# Refining a minibinder against a PIN domain-containing protein

The surface that this 74-residue minibinder covers on its target, a PIN domain-containing protein from Bacteroidota, is largely helical. Aromatic and aliphatic side chains form a hydrophobic patch, bordered by polar and charged residues.

Target sequence: MRHLFLDTNVLIDFLADRKPFSIDAAKLFNHALNKKATIYLATVSYNNIYYIIRQTSSHADAINILSELQDWTEAIDVSKEVIRQALKSDFRDFEDAIQYHCAKALPIIDCIVTRDTKDFRTSSIPTMTPREALTLIDNTSQT

Starting binder sequence: GPEEEFKRFIREYLSEEEVEKILRRLEKNPRFLERMARALAEGDEDQLRVLARMALGKELMEKIAEAFRKRKAR

Backbone model:
């Protein structure tokens, strides 16, 4: 069982079908559905996902999708401590700092999954593209 | 096209009640309808399951996956 923290962009790639990135993102969700991985996200990602879905769907649809997302993924709270750590960190993007400190707060997390690993280059947690994370999961399933 | 084939597929294998529920939900999610229709056309059960789970919930996802397997088997 692998424990994957997905950054907001990977989540949106799947949910909003942002090609070509949506293909590998969807495969990560398939592994979660099949209990080969657990997907984690920061609670702040819910806001971002909601407004992206609302660009093409109703409020009710966005709520339904987010409710399903909640049912089969694990959300990590953006606590006061996460914010305090993010404010002290050396990330260029503040949201990336928040997500990193959410992932760091939960030691079971195997890696941070992002389209561009350079965004998390200072991470003490392994950082992978969706393709690399898929390879990690496939190798674990064989063991 | 692919969306019409998807609607024909669920009508052939699922109850009228299930079909009505699926179409009502997907009417509000045109991106998911398009994606599910393409997954069906490509024979991609994994993607069909993931999309159905996210758009329709676990119960309807399982019914669609079973229907897909039945169609594939005949």
């Amino acid at each position: 069982m692998r424990h994957l923290f997905l950054d907001t962009n990977v989540l949106i790639d799947f949910l909003a079908d942002r090609k070509p990135f949506s293909i590998d993102a969807a495969k990560l969700f398939n592994h979660a559905l099949n209990k080969k991985a657990t997907i984690y996200l920061a609670t702040v990602s819910y806001n971002n996902i909601y407004y992206i879905i609302r660009q093409t769907s109703s409020h009710a649809d966005a709520i339904n999708i987010l409710s399903e997302l909640q049912d089969w993924t694990e959300a990590i709270d953006v606590s006061k401590e996460v914010i305090r750590q993010a404010l002290k960190s050396d990330f260029r993007d503040f949201e990336d700092a928040i997500q990193y400190h959410c992932a760091k707060a939960l030691p079971i997390i195997d890696c941070i999954v992002t389209r561009d690993t350079k965004d998390f280059r200072t991470s003490s947690i392994p950082t992978m593209t969706p393709r690399e994370a898929l390879t990690l999961i496939d190798n674990t399933s064989q063991t | 096209g692919p969306e019409e084939e998807f609607k024909r597929f669920i009508r052939e294998y699922l109850s009228e009640e299930e079909v009505e529920k699926i179409l009502r939900r997907l009417e509000k999610n045109p991106r998911f309808l398009e994606r599910m229709a393409r997954a069906l056309a490509e024979g991609d059960e994994d993607q069909l399951r993931v999309l159905a789970r996210m758009a329709l919930g676990k119960e309807l996802m399982e019914k669609i996956a079973e229907a897909f397997r039945k169609r594939k088997a005949r």

Initially, binder helix 4 lays V50 and M54 across the patch, which includes target F14, L15, F29, I65, L69 and W72. From helix 3, binder R35 forms a salt bridge with target D17. All structures and binding outcomes here are computed predictions, not measurements. Each trial mutates the reference, meaning the best design so far.

## Trial 1

With F to L at position 32 and D to E at position 46, predicted binding falls far below the reference. Beforehand, binder F32 grazes target L15 and I65, and binder D46 rests on target N30. The variant cannot be placed reliably, so contacts cannot show which mutation is responsible.

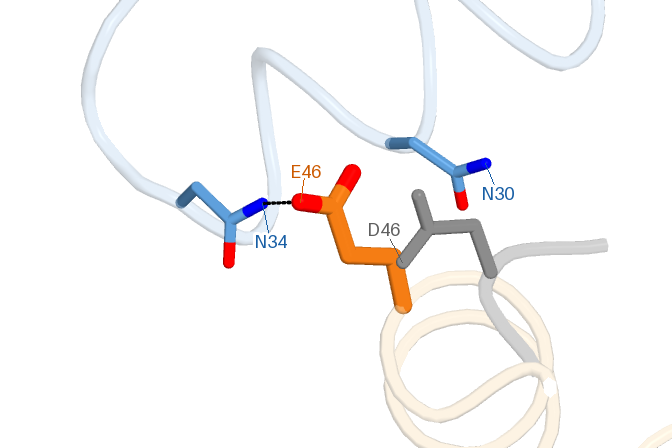
D to E at position 46, with the old side chain gray, the new one orange, and target N30 and N34 blue. Dashes in these pictures mark polar contacts in a single prediction; only those that persist from model to model count as bonds in the text.

## Trial 2

Given V to K at position 50 and K to Y at position 58, the binder is predicted to underperform the reference badly. Binder V50 sits against target F14, F29 and N30, whereas K58 in helix 5 only brushes target E68. No dependable complex emerges. Burying a charge at position 50 is a plausible cause, though neither mutation is tested alone.

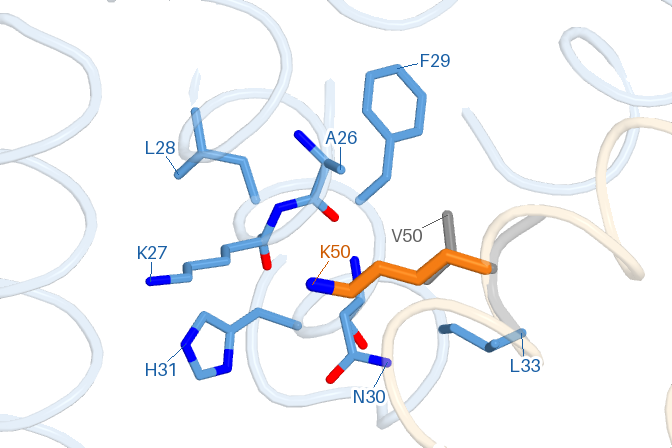
V to K at position 50, overlaid on the reference pose near target A26, F29, N30 and L33.

## Trial 3

In the variant with Q to A at position 47, predicted recognition of the target is better. The helix 4 glutamine has no steady partner, while alanine lightly touches target F14 and A26. A small nonpolar group may suit this edge of the patch, even though binder R35 and R49 stop packing against target F14 and L33, respectively. This variant becomes the reference.

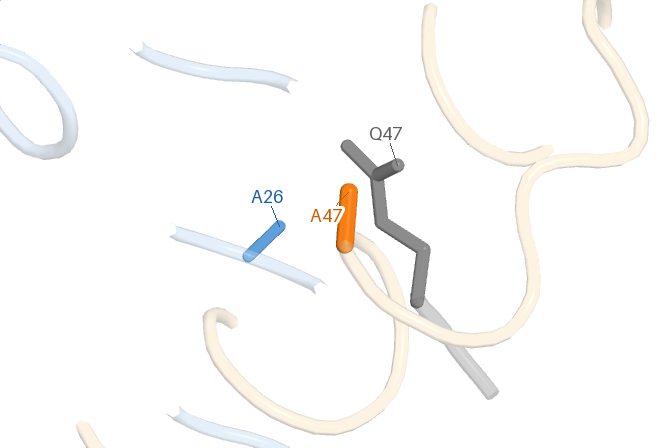
Q to A at position 47, beside target A26.

## Trial 4

With R to K at position 31 and A to Q at position 47, the binder is expected to bind less readily. In helix 3, position 31 trades packing against target T56 for a hydrogen bond to the target A16 backbone. The restored glutamine skims target A26 and K27. Undoing the previous gain could explain the decline, leaving the lysine's effect uncertain.

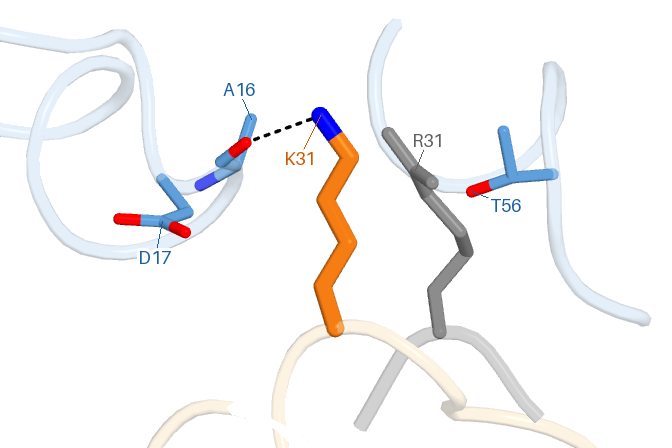
R to K at position 31, near target A16, D17 and T56.

## Trial 5

R to K at position 49 with M to F at position 54 lowers predicted binding. Position 49 keeps its hydrogen bond to target N34 but loses that to N30. Phenylalanine adds target F29 and L69 to methionine's contacts with F14, L15 and W72. The rigid ring may fit awkwardly despite touching more, but the two effects cannot be separated.

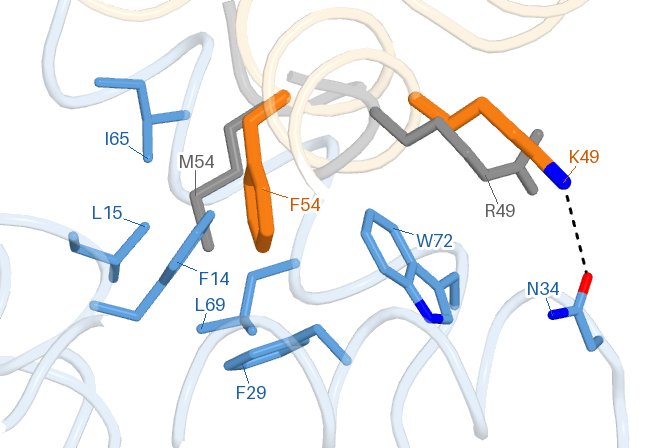
M to F at position 54 and R to K at position 49, with target F14, L15, F29, N34, L69 and W72.

## Trial 6

Carrying F to Y at position 32, the binder greatly underperforms the reference in the model. This helix 3 ring still lies against target I65 and gains a hydrogen bond to the target L15 backbone, while binder R31 loses its packing with target T56. The new bond may not repay the cost of fitting a hydroxyl into nonpolar surroundings.

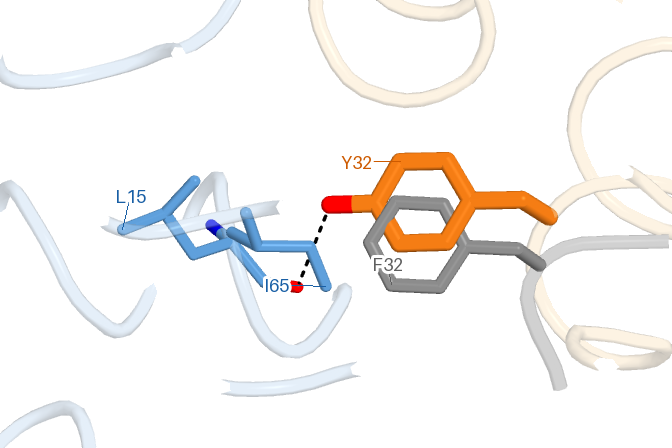
F to Y at position 32, beside target L15 and I65.

## Trial 7

With F to D at position 32, modelled recognition is far poorer. Aspartate gives up the packing against target I65 and finds no lasting partner, although binder R35 gains a hydrogen bond to the target L15 backbone. A short, charged group probably cannot replace the ring's hydrophobic surface.

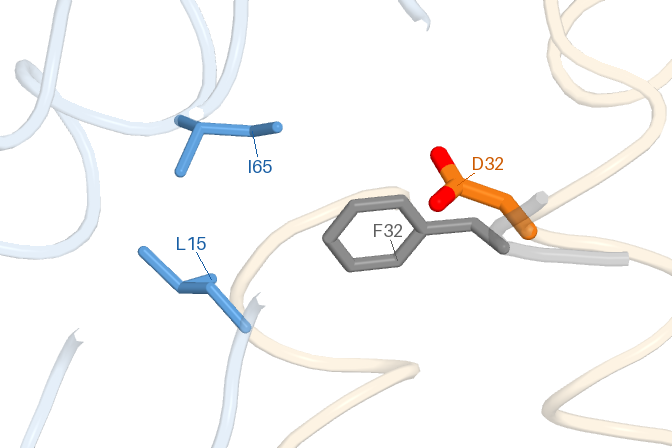
F to D at position 32, with target L15 and I65.

## Trial 8

After R to A at position 49, the binder is predicted to bind about as before. Arginine's hydrogen bonds to target N30 and N34 give way to glancing contact with N30 and L33. Those bonds apparently add little, perhaps because water satisfies the same groups. The reference keeps R49.

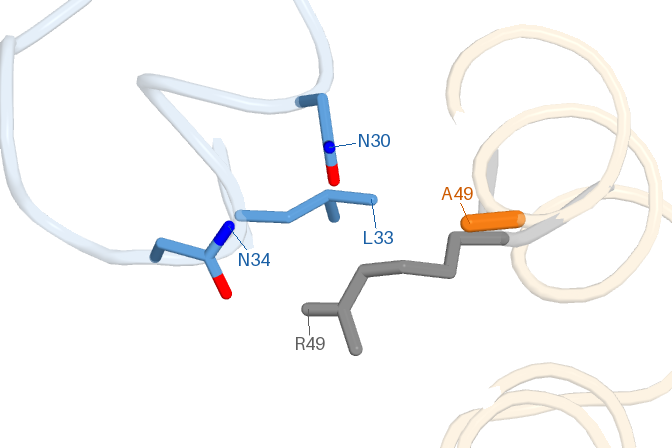
R to A at position 49, near target N30, L33 and N34.

## Trial 9

R to E at both positions 35 and 49 sends predicted binding sharply down. In the reference, binder R35 pairs with target D17 and hydrogen bonds to the target F14 backbone, while binder R49 bonds to target N30 and N34. The variant has no reliable placement. Repulsion between binder E35 and target D17 is plausible, but either charge reversal could contribute.

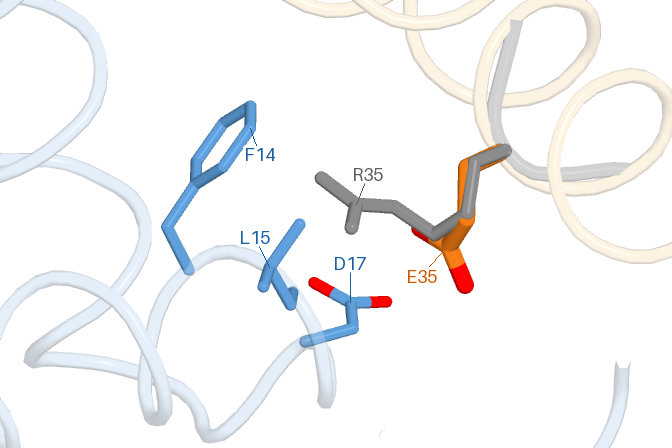
R to E at position 35, overlaid on the reference pose beside target F14, L15 and D17.

## Trial 10

With R to K at position 35, the binder is predicted to perform like the reference. Lysine loses the salt bridge to target D17 and shifts the backbone hydrogen bond from target F14 to L15, against which both it and binder F32 now pack. The salt bridge therefore seems replaceable. The reference is unchanged.

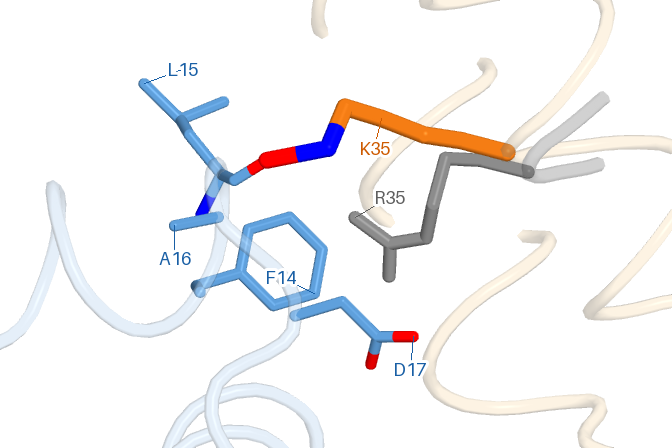
R to K at position 35, with target F14, L15, A16 and D17.

## Trial 11

In the variant with R to K at position 35 and M to Q at position 54, computed recognition is much poorer. No trustworthy complex is found. Since K35 alone is tolerated, suspicion falls on glutamine, which would put a polar amide where methionine meets hydrophobic target F14, L15 and W72.

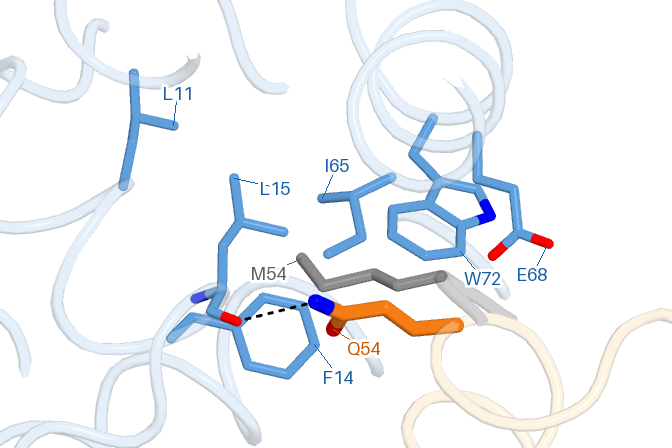
M to Q at position 54, among target F14, L15, I65 and W72.

## Trial 12

With R to H at position 35 and G to Y at position 57, the binder is expected to bind far less readily. Its placement is uncertain. Histidine may not replace arginine's contacts with target F14 and D17, or tyrosine may strain the binder loop where glycine just reaches target E68. The pairing leaves both possibilities open.

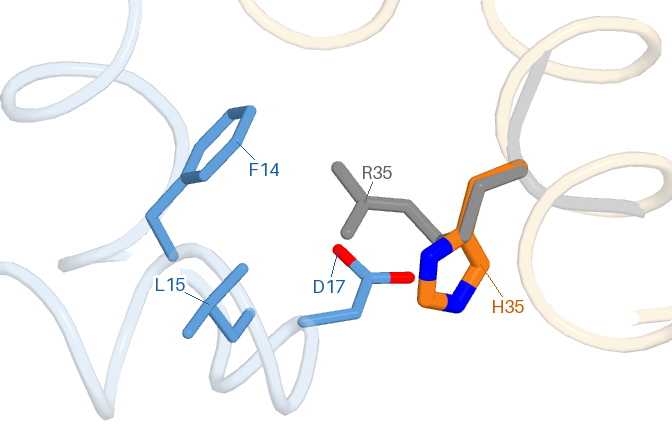
R to H at position 35, overlaid on the reference pose near target F14, L15 and D17.

## Trial 13

V to M at position 50 reduces predicted binding steeply. Valine nestles among target F14, F29, N30 and L33, whereas the methionine variant finds no convincing fit. Both residues are nonpolar, which suggests that shape matters here and that the longer chain lacks room.

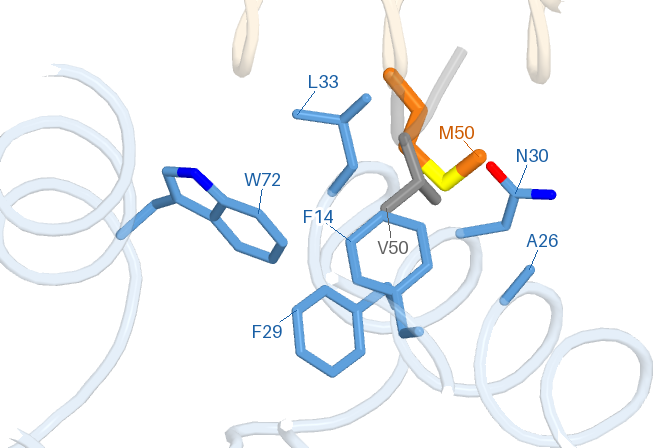
V to M at position 50, among target F14, F29, N30 and L33.

## Trial 14

Given R to K at position 35 and V to Q at position 50, the binder falls far short of the reference in the model. Its new contacts cannot be assigned reliably. Because K35 alone changes little, glutamine is the likelier cause, being longer and more polar than the valine that faces target F14 and F29.

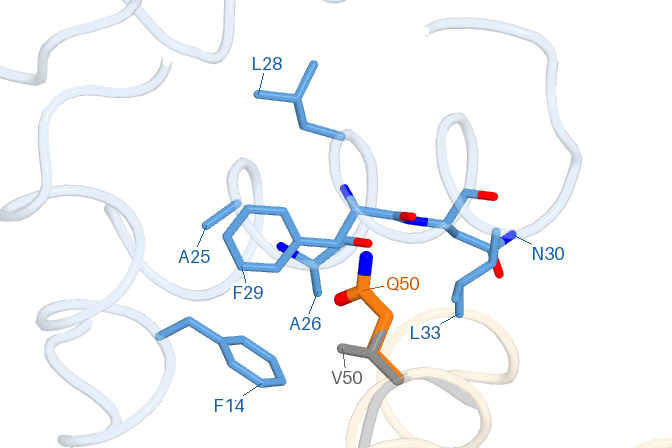
V to Q at position 50, overlaid on the reference pose by target F14, F29, N30 and L33.

## Trial 15

With V to A at position 50, predicted recognition is far poorer, and the complex is ill defined. Alanine presumably leaves empty the space that valine fills against target F14, F29, N30 and L33. Shrinking this side chain thus appears costly, just as lengthening it does.

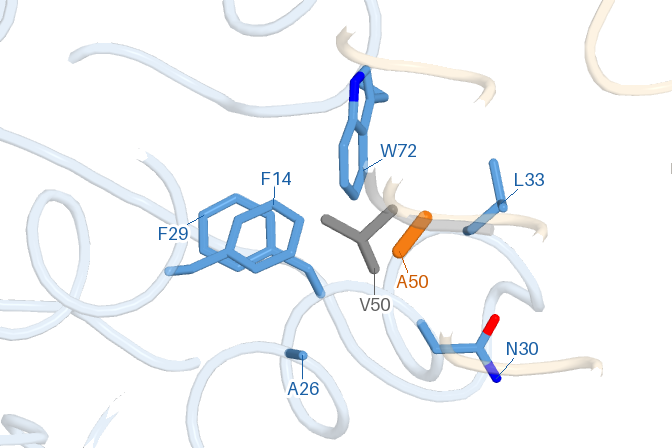
V to A at position 50, facing target F14, F29, N30 and L33.

## Trial 16

After F to R at position 32 and V to F at position 50, the binder is predicted to engage the target much less readily. No clear arrangement emerges. Arginine would bring charge to the contact with target I65, and phenylalanine could crowd valine's site beside target F14 and F29. Either might suffice.

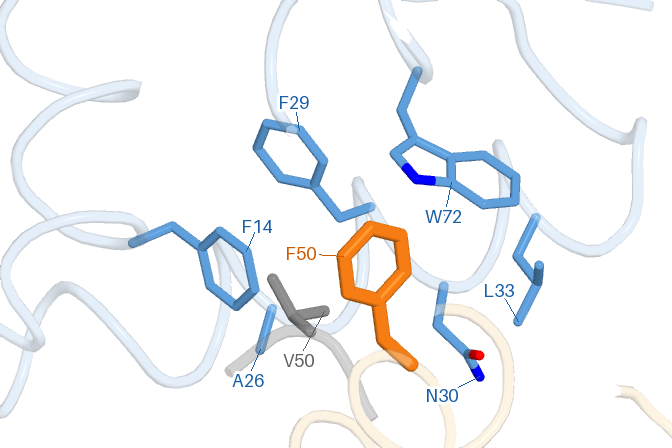
V to F at position 50, with target F14, F29, L33 and W72.

## Trial 17

N to L at position 29 with R to K at position 38 raises predicted binding. In a binder loop, leucine rests on target D61 as asparagine does. In helix 3, lysine retains arginine's salt bridge to target D17 and its proximity to the like-charged target K19. These unchanged contacts do not explain the gain or assign the credit. Both mutations enter the reference.

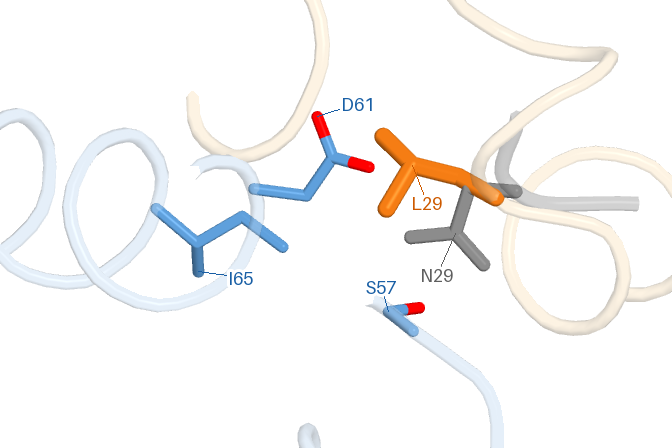
N to L at position 29, near target S57, D61 and I65.

## Trial 18

With R to L at position 35 and M to L at position 54, the binder is predicted to outperform the reference. Binder L35 still packs against target D17, without arginine's salt bridge or backbone hydrogen bond. Position 54 keeps target W72 and exchanges F14 for I65 and L69. Elsewhere, binder K38 and R49 gain packing with target D17 and N30, respectively, while binder E42 approaches the like-charged target D17.

Leucine may suit the patch by being less bulky than phenylalanine and less polar than glutamine, though neither mutation is isolated. Both are carried forward.

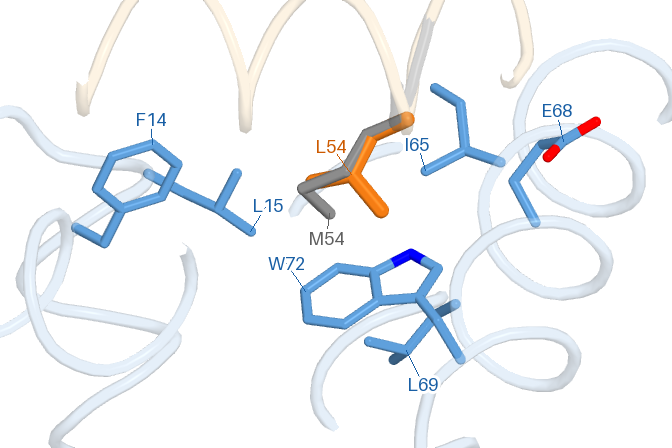
M to L at position 54, among target F14, I65, L69 and W72.

## What the target favors

The best design overall is that of trial 18, predicted to bind far better than the start. It carries N to L at position 29, R to L at position 35, R to K at position 38, Q to A at position 47 and M to L at position 54.

Final binder sequence: GPEEEFKRFIREYLSEEEVEKILRRLEKLPRFLELMAKALAEGDEDALRVLARLALGKELMEKIAEAFRKRKAR

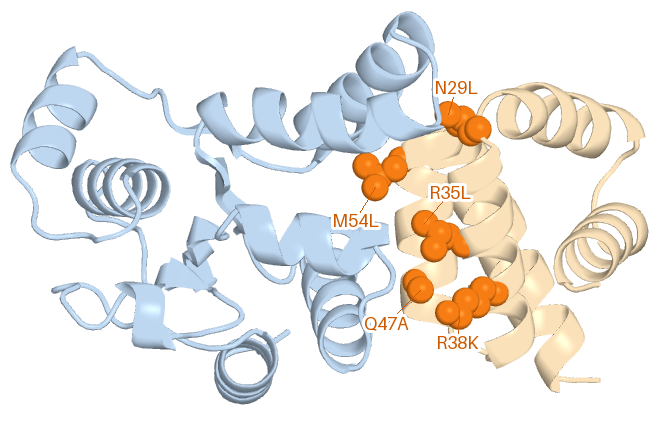
The whole final complex, with the target pale blue, the binder pale orange and side chains that differ from the start as orange spheres.

The predictions favor a closely fitted hydrophobic core built on binder positions 32, 50 and 54. They prefer phenylalanine at 32, against target L15 and I65, and valine at 50, against target F14, F29 and W72. Every variant replacing either residue fares far worse. Position 54 appears to suit a nonpolar, nonaromatic chain, with leucine meeting target I65, L69 and W72. Nearby, alanine is favored over glutamine at 47.

The rim appears more forgiving. Binder position 49 tolerates alanine, and 35 accepts lysine or, in the final combination, leucine. Binder K38, E42 and D46 form salt bridges with target D17, K19 and K27, respectively, and binder R53 pairs with target E68 and D71, although their individual worth is untested. The predictions argue against polar or charged groups in the core, any resizing of V50, and making positions 35 and 49 acidic together.